Engineer: How does a small helical binder cover a surface where greasy side chains sit among charged ones, given that burying a polar group costs it its water? The target is an archaeal NADH:ubiquinone oxidoreductase 30kDa subunit domain-containing protein, and the minibinder has 78 residues.

Target sequence: MERAPSRIDAVPEERLIRALMNTFPEAITGFTKLRDGFVRAKLDRRELFKVCKFLRDELGFEHFSMISAVEYDDRFEIVYHITSYQNKLLIELITRTPKDDPSVDSVASIWGGANWQERESYDLMGIRFNGHPNLERILLPKDYTFHPLRKDFKG

Starting binder: GVEEAIEALKRVIREEYGVEVTDDQEAYLRRALSFLKEYPSERMYELFGRFALVVVFDDQESRPSVSELIDIVKPYLQ

This is the structural model for those sequences.
Amino acid sequence: MERAPSRIDAVPEERLIRALMNTFPEAITGFTKLRDGFVRAKLDRRELFKVCKFLRDELGFEHFSMISAVEYDDRFEIVYHITSYQNKLLIELITRTPKDDPSVDSVASIWGGANWQERESYDLMGIRFNGHPNLERILLPKDYTFHPLRKDFKG
Amino acid sequence: GVEEAIEALKRVIREEYGVEVTDDQEAYLRRALSFLKEYPSERMYELFGRFALVVVFDDQESRPSVSELIDIVKPYLQ
């Protein structure tokens, strides 16, 4: 019984991983399939913007779903969820910052939905988003001087 | 209050997902819950749910929705 060409047999997450590896052979340090249609990729923060732009422009990742951040003893980790509804794919991008320079490039110019969510991360965690058009507190009062989800917050 | 909410989270997460919340994760969640109780809003509950999801379920195959995490804590913070 004849089957479609081998390209049709490849699962969507394998095609995603291959496209990213071919385009950014040194930027992404690890891929994990978390489940069907859900891939994690770890990358250097300097590569974040161009990987995000490629995801939106070339791979159909049209929806910025979520940003969150976690502080560890030696770093911050910033976690992004970005969705391609047409390809039924979710990618989780993880990048790290040093504790004394908690910053990444803003992706608000790629997805408008990232604008206010980056402000939320700035507000609660003190992550800076380089190039953000209006990086100000959005959740807490403007005169609040702390980032309350940081480990060194003393209430 | 916050103590009931954290105990409910730990219990449901263990029972429904088989995941034990570590002491470090619990401390993080307690801080976030205390903050949520002080500054409650629909958006702050949503952000708590996203934070809890990342803190506890970073590499877990089975995960709750953000809404499920909110529903666990909301009765204890109102």

Analyst: The binder's second and third helices and nearby loops lie across the target's strands, helices and loops. Every structure and outcome here is a prediction, with no measurement behind it.

Engineer: What does F35H do in the binder's second helix?

Analyst: It is computed to be unfavorable. F35 rests against target L124, L140 and P148, while the histidine design has no reliable placement. A more polar ring probably suits that nonpolar patch poorly.

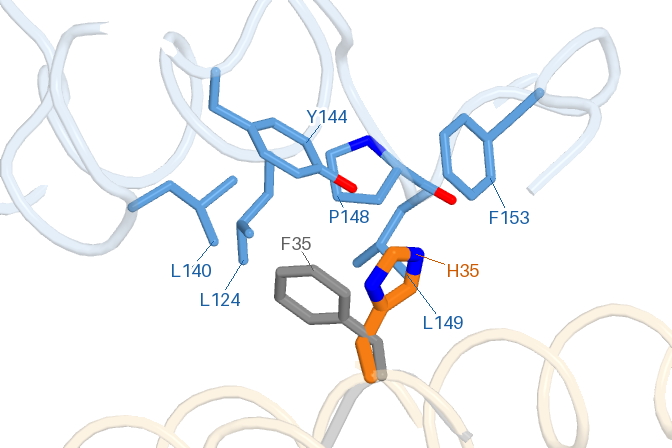
F35H overlaid on the earlier pose, with the old side chain gray, the new one orange, and target residues including L124, L140 and P148 blue. In every panel, a dashed line is a polar contact in that particular model; a bond that most other predictions lack is treated as absent in the text.

Engineer: And A32F in the second helix with V54Y in the third?

Analyst: The pair underperforms in silico. A32 only grazes target L149, and V54 sits on target S68 and V70. With both enlarged, the pose is uncertain. Crowding is plausible, but neither swap can be singled out.

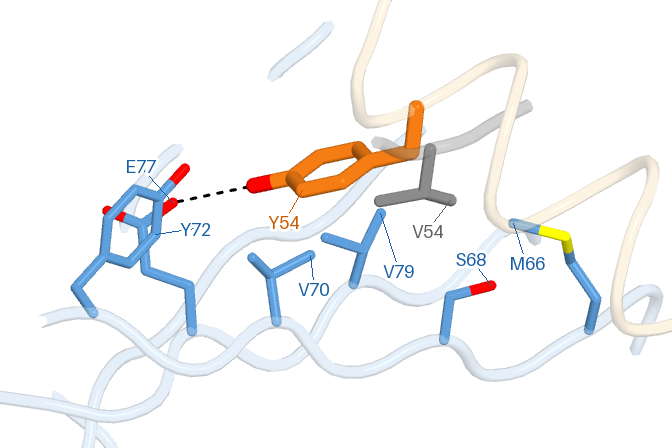
V54Y near target S68, V70 and V79.

Engineer: What about R31V, in the second helix?

Analyst: The calculation disfavors it. R31 lies along target K151, and no dependable pose emerges with valine. A short, branched side chain may lack the reach to meet that loop.

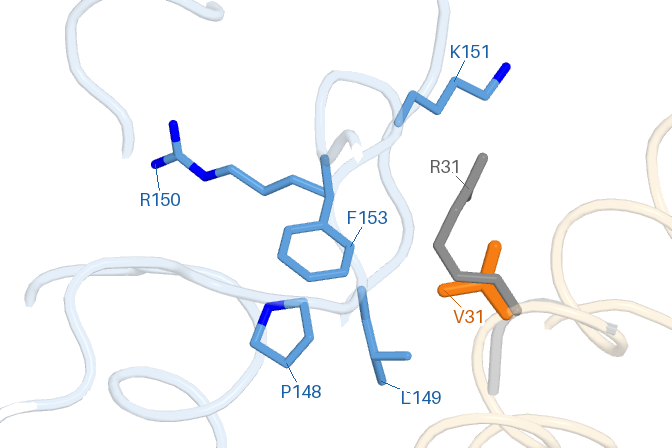
R31V on the earlier pose, beside target L149, R150 and K151.

Engineer: How does R50T fare in the third helix?

Analyst: The modelled interface deteriorates. R50 leans on target M66 and hydrogen bonds to target Q117. Threonine is probably too short to do both, though its own contacts cannot be assigned.

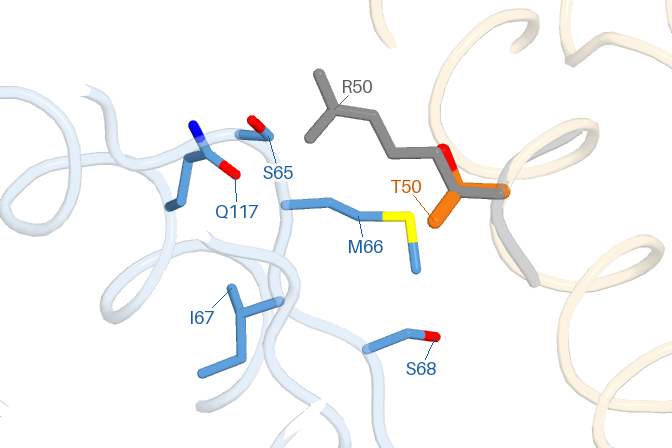
R50T on the earlier pose, near target M66 and Q117.

Engineer: Suppose R31W comes with D59Q, in the loop after the third helix?

Analyst: That design is disfavored by the calculation. It replaces the arginine lying against target K151 and an aspartate at the edge of target R40. Its placement is unreliable, and the pair alone cannot show which swap is responsible.

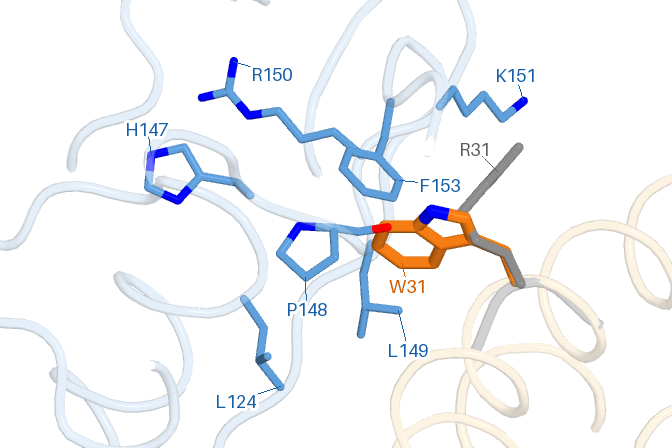
R31W on the earlier pose, among target P148, K151 and F153.

Engineer: And D59Q alone?

Analyst: It underperforms in silico too, without a settled pose. D59 hardly meets target R40, so direct contacts explain little. Losing a longer-range attraction between opposite charges is one possibility.

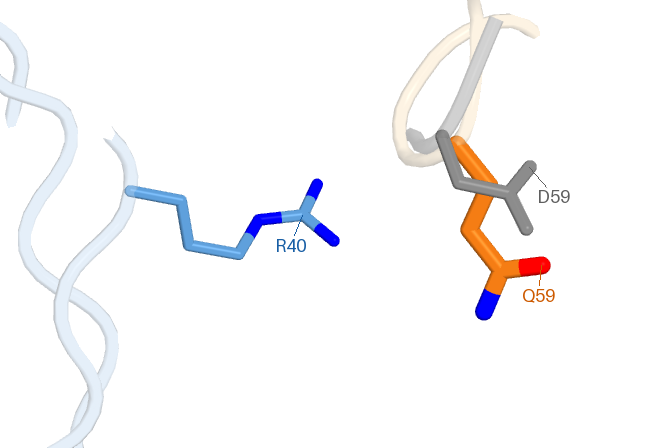
D59Q on the earlier pose, beside target R40.

Engineer: What happens with R31K and F35Y together?

Analyst: The combination is computed to be unfavorable. The original residues meet target K151 and the patch around target P148, but their replacements cannot be placed with confidence. Lysine keeps the charge with less reach, and tyrosine adds a hydroxyl near nonpolar groups. Either could matter.

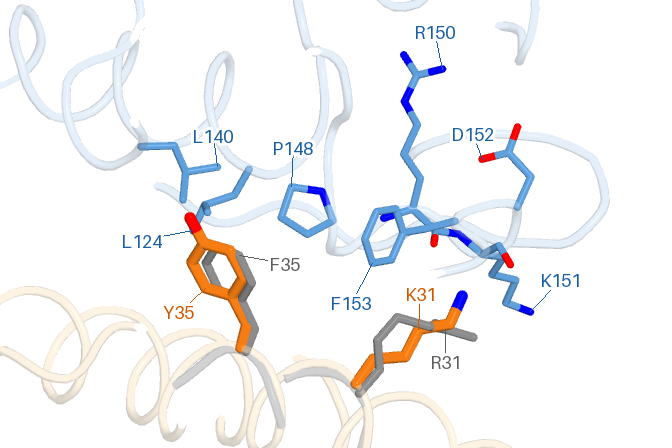
F35Y and R31K on the earlier pose, near target L140, P148 and K151.

Engineer: What about tyrosine for a pair of arginines, R31Y and R50Y?

Analyst: The calculation disfavors this design and leaves its pose unresolved. Rigid, neutral rings may be poor substitutes for the flexible, charged chains that reach target K151, M66 and Q117, though the effects are not separated.

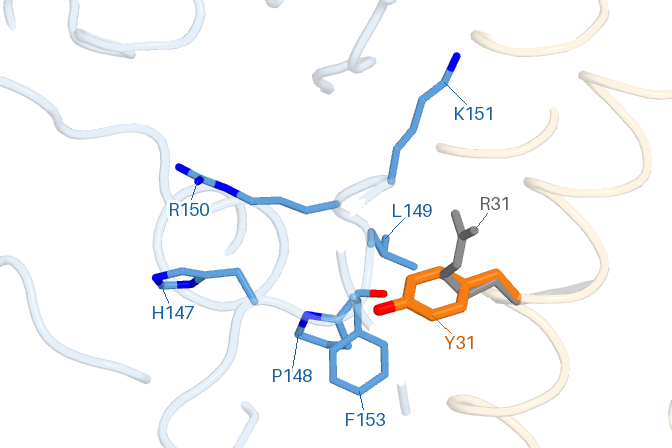
R31Y on the earlier pose, beside target R150, K151 and F153.

Engineer: How does F35I compare?

Analyst: The modelled interface is about as good as before. Isoleucine keeps target P148 but gives up L124 and L140, and binder V54 loses its packing against target S68. An aromatic ring seems dispensable here if the side chain stays nonpolar. The starting design remains the current lead.

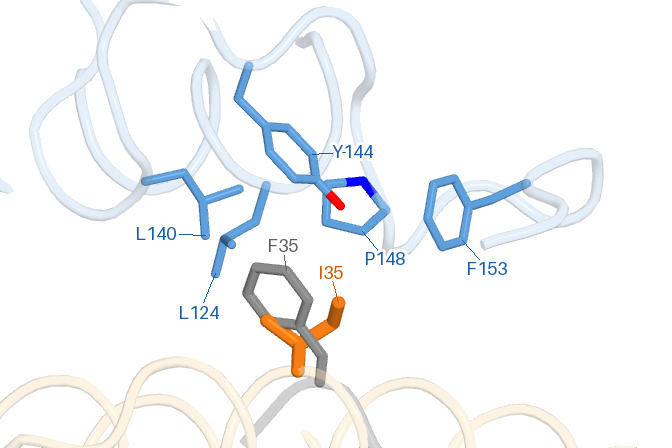
F35I with target L124, L140 and P148.

Engineer: And Y28L with R31D, both in the second helix?

Analyst: Together they underperform in silico. Y28 contacts target V70, E71 and K151 and hydrogen bonds to the E71 backbone; the new design has no trustworthy pose. Shortening both side chains or reversing the charge at binder position 31 could be responsible.

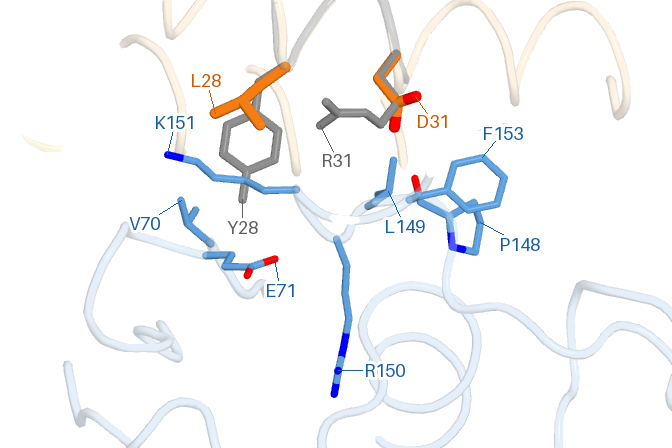
Y28L and R31D on the earlier pose, near target V70, E71 and K151.

Engineer: What does Y28F do?

Analyst: The modelled interface improves greatly, and this becomes the current lead. Without its hydroxyl, the ring gives up the hydrogen bond and its former neighbors to settle against target L149. Binder R31 now lies against target R150 and hydrogen bonds to its backbone, while binder F51 gains target S68. The likely reading is that a wholly nonpolar ring finds a better seat on leucine, letting its neighbors fit more closely.

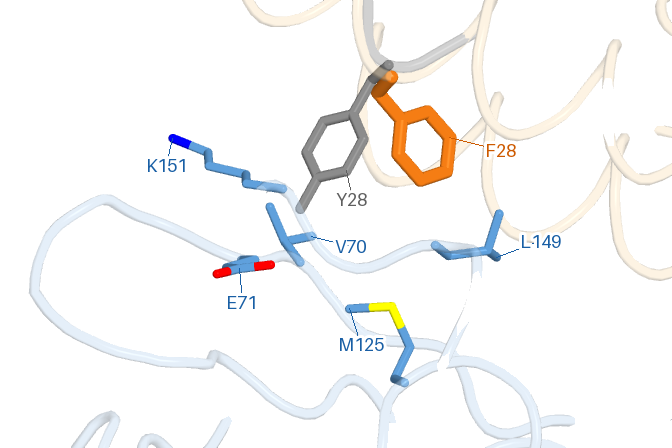
Y28F among target V70, E71, L149 and K151.

Engineer: With F28 carried forward, what about D58L, in the loop after the third helix?

Analyst: It is strongly favored by the calculation and joins the current lead. Aspartate forms a salt bridge with target R40. Leucine sacrifices that, keeps the backbone hydrogen bond to R40, and nestles against target V79 and I94. Covering those nonpolar strand residues appears to be worth more than the charge pair. Elsewhere, binder D24 gains a salt bridge to target K151, binder R50 a backbone hydrogen bond to target S68, and binder V54 contact with target V70.

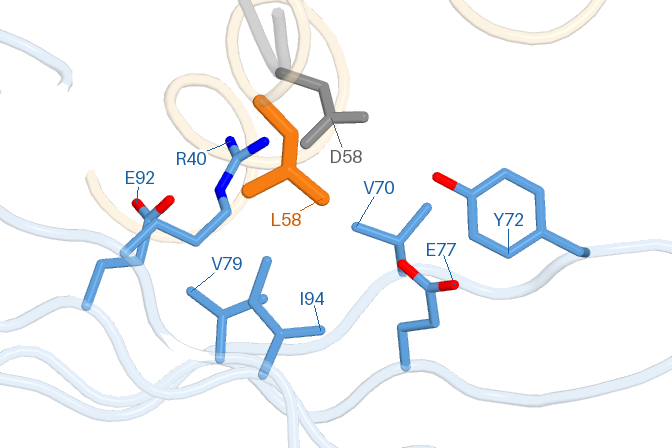
D58L with target R40, V79 and I94.

Engineer: How do V54S and L58F fare on that background?

Analyst: The modelled interface deteriorates sharply. In the current lead, V54 covers target S68, V70 and V79, and L58 covers target V79 and I94. No credible pose remains after the swaps. Serine may supply too little nonpolar surface, phenylalanine may be too bulky, or both.

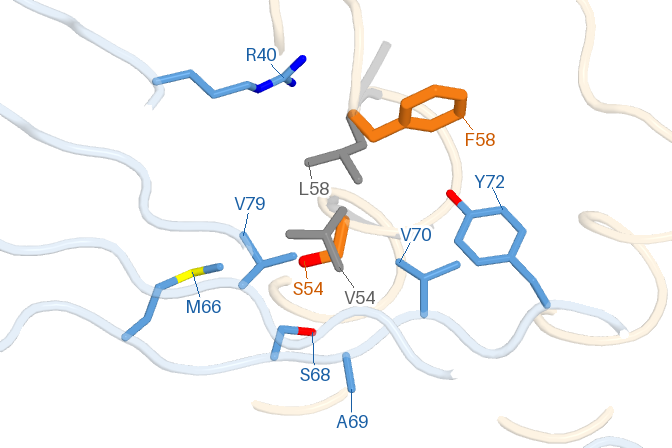
L58F and V54S on the earlier pose, near target R40, V70 and V79.

Engineer: And F51G, in the third helix?

Analyst: It is computed to be roughly neutral, so the current lead stays. F51 touches target S68, A69, M125 and L149, whereas glycine merely brushes S68. The backbone hydrogen bond from binder R50 to target S68 also disappears. The contacts do not explain why so large a loss is tolerated.

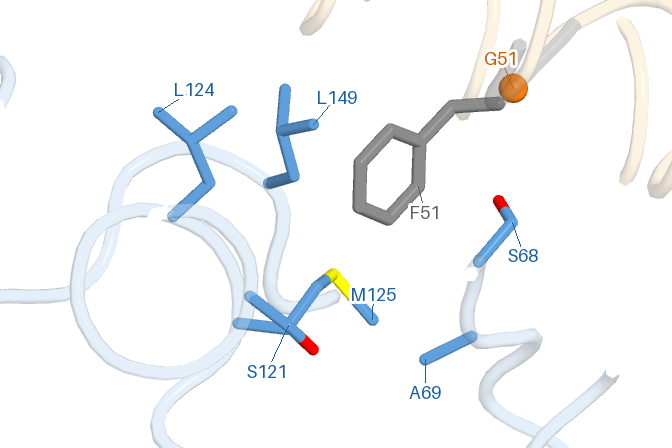
F51G among target S68, A69, M125 and L149.

Engineer: What about V54F with the loop swap R63K?

Analyst: That pair is computed to be unfavorable. F54 keeps target S68 and V79 and reaches M66 and H81, but leaves V70. K63 loses the arginine's salt bridge to target E92 while staying near the like charge of target R40. Binder R50 also loses its backbone hydrogen bond to target S68. These losses may outweigh the added packing, but neither swap is isolated.

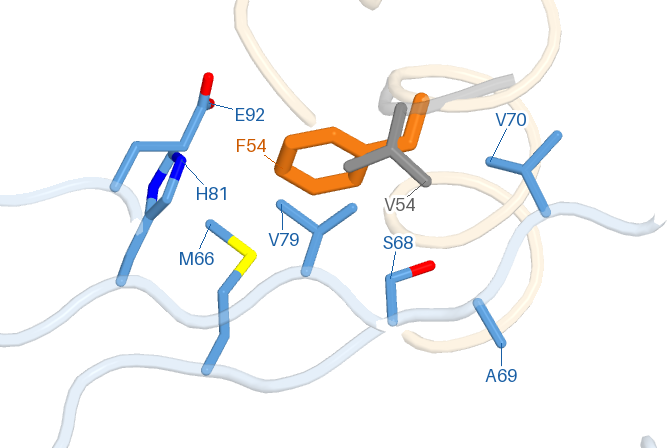
V54F with target M66, S68, V70, V79 and H81.

Engineer: Suppose F35V is paired with L47A, in the third helix?

Analyst: The design outperforms the current lead in silico and replaces it. V35 retains only target P148, and A47 just skims target E120, L124 and L139, where leucine sits snugly. However, binder Y39 gains target P141 and Y144, and binder M44 gains target L124. Binder D24 loses its salt bridge, and binder R31 its packing along target R150 and K151. Smaller side chains may let their neighbors approach the target, though the credit belongs to the pair.

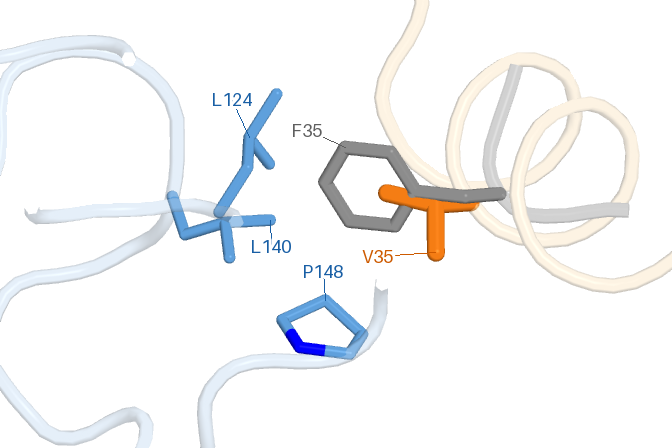
F35V beside target L124, L140 and P148.

Engineer: From there, what do R31K and A47S do?

Analyst: They perform on a par in silico and are not kept. R31 hydrogen bonds to the backbone of target L149 and R150; lysine rests on L149 and bonds to the backbone of target R150, K151 and F153. Serine stays as peripheral as alanine, and binder F51 loses target S68 and S121. In this setting, either long, positive side chain seems able to serve the target loop.

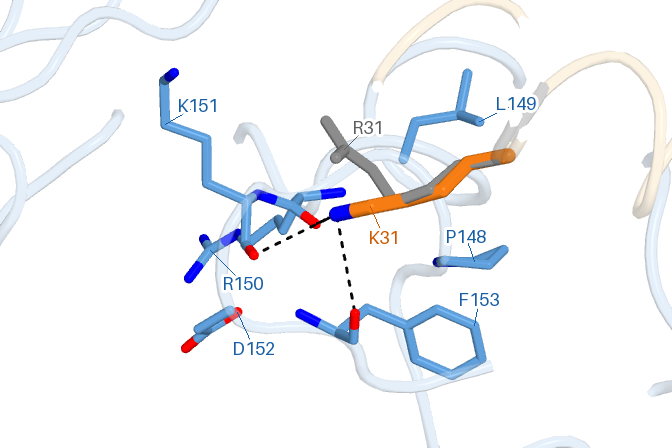
R31K near target L149, R150, K151 and F153.

Engineer: And V55L, in the third helix?

Analyst: The calculation shows little preference, so valine stays. V55 sits against target V70, which leucine only grazes, while binder A32 gains contact with target L149. The loss and gain may offset each other.

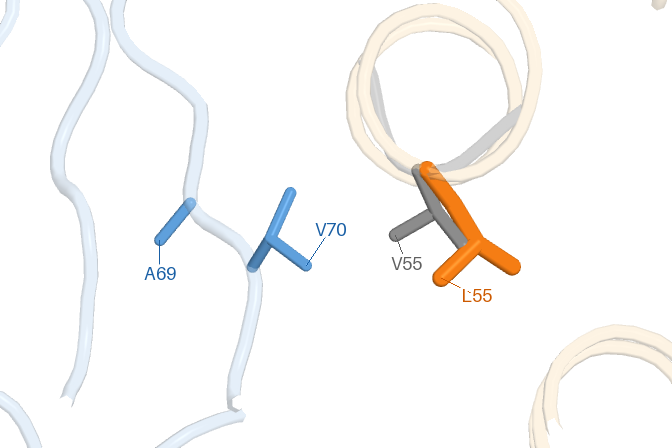
V55L beside target A69 and V70.

Engineer: Which design comes out best overall?

Analyst: The one carrying Y28F, F35V, L47A and D58L. It far outperforms the start in silico, and its interface is predicted with confidence.

Final binder: GVEEAIEALKRVIREEYGVEVTDDQEAFLRRALSVLKEYPSERMYEAFGRFALVVVFLDQESRPSVSELIDIVKPYLQ

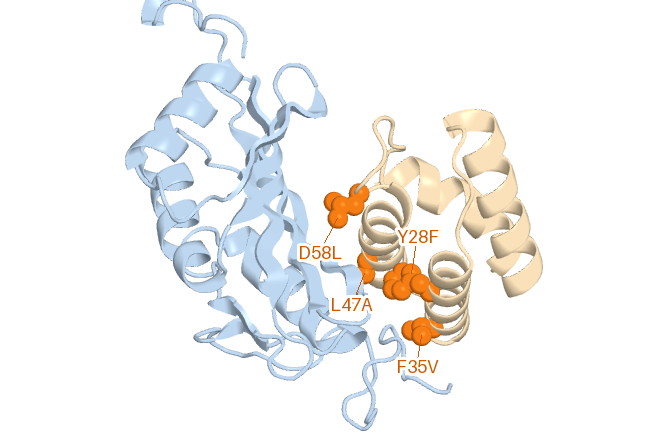
The whole final complex, with the target pale blue, the binder pale orange, and side chains that differ from the start as orange spheres.

Engineer: So what does this target want from a binder?

Analyst: Most clearly, the predictions favor nonpolar side chains at binder positions 28 and 58: phenylalanine against target L149, and leucine against target V79 and I94, even at the price of a hydrogen bond or salt bridge. Compact valines at binder positions 54 and 55 cover the strand surface around target V70. The smaller V35 and A47 are favored as a pair, with binder Y39 and M44 packing around target L140. Binder F51 makes broad contact, yet its ring appears dispensable.

Long, positive side chains supply the main modelled polar contacts. Binder R31 reaches the backbone of target L149 and R150, binder R50 bonds to target Q117, binder R43 and R50 pair with target E120, and binder R63 pairs with target E92.

The predictions argue against valine at binder position 31, threonine at 50, histidine at 35 and glutamine in place of D59. Designs with serine or an aromatic ring at binder position 54 are also disfavored, although each carries another swap that may share the blame.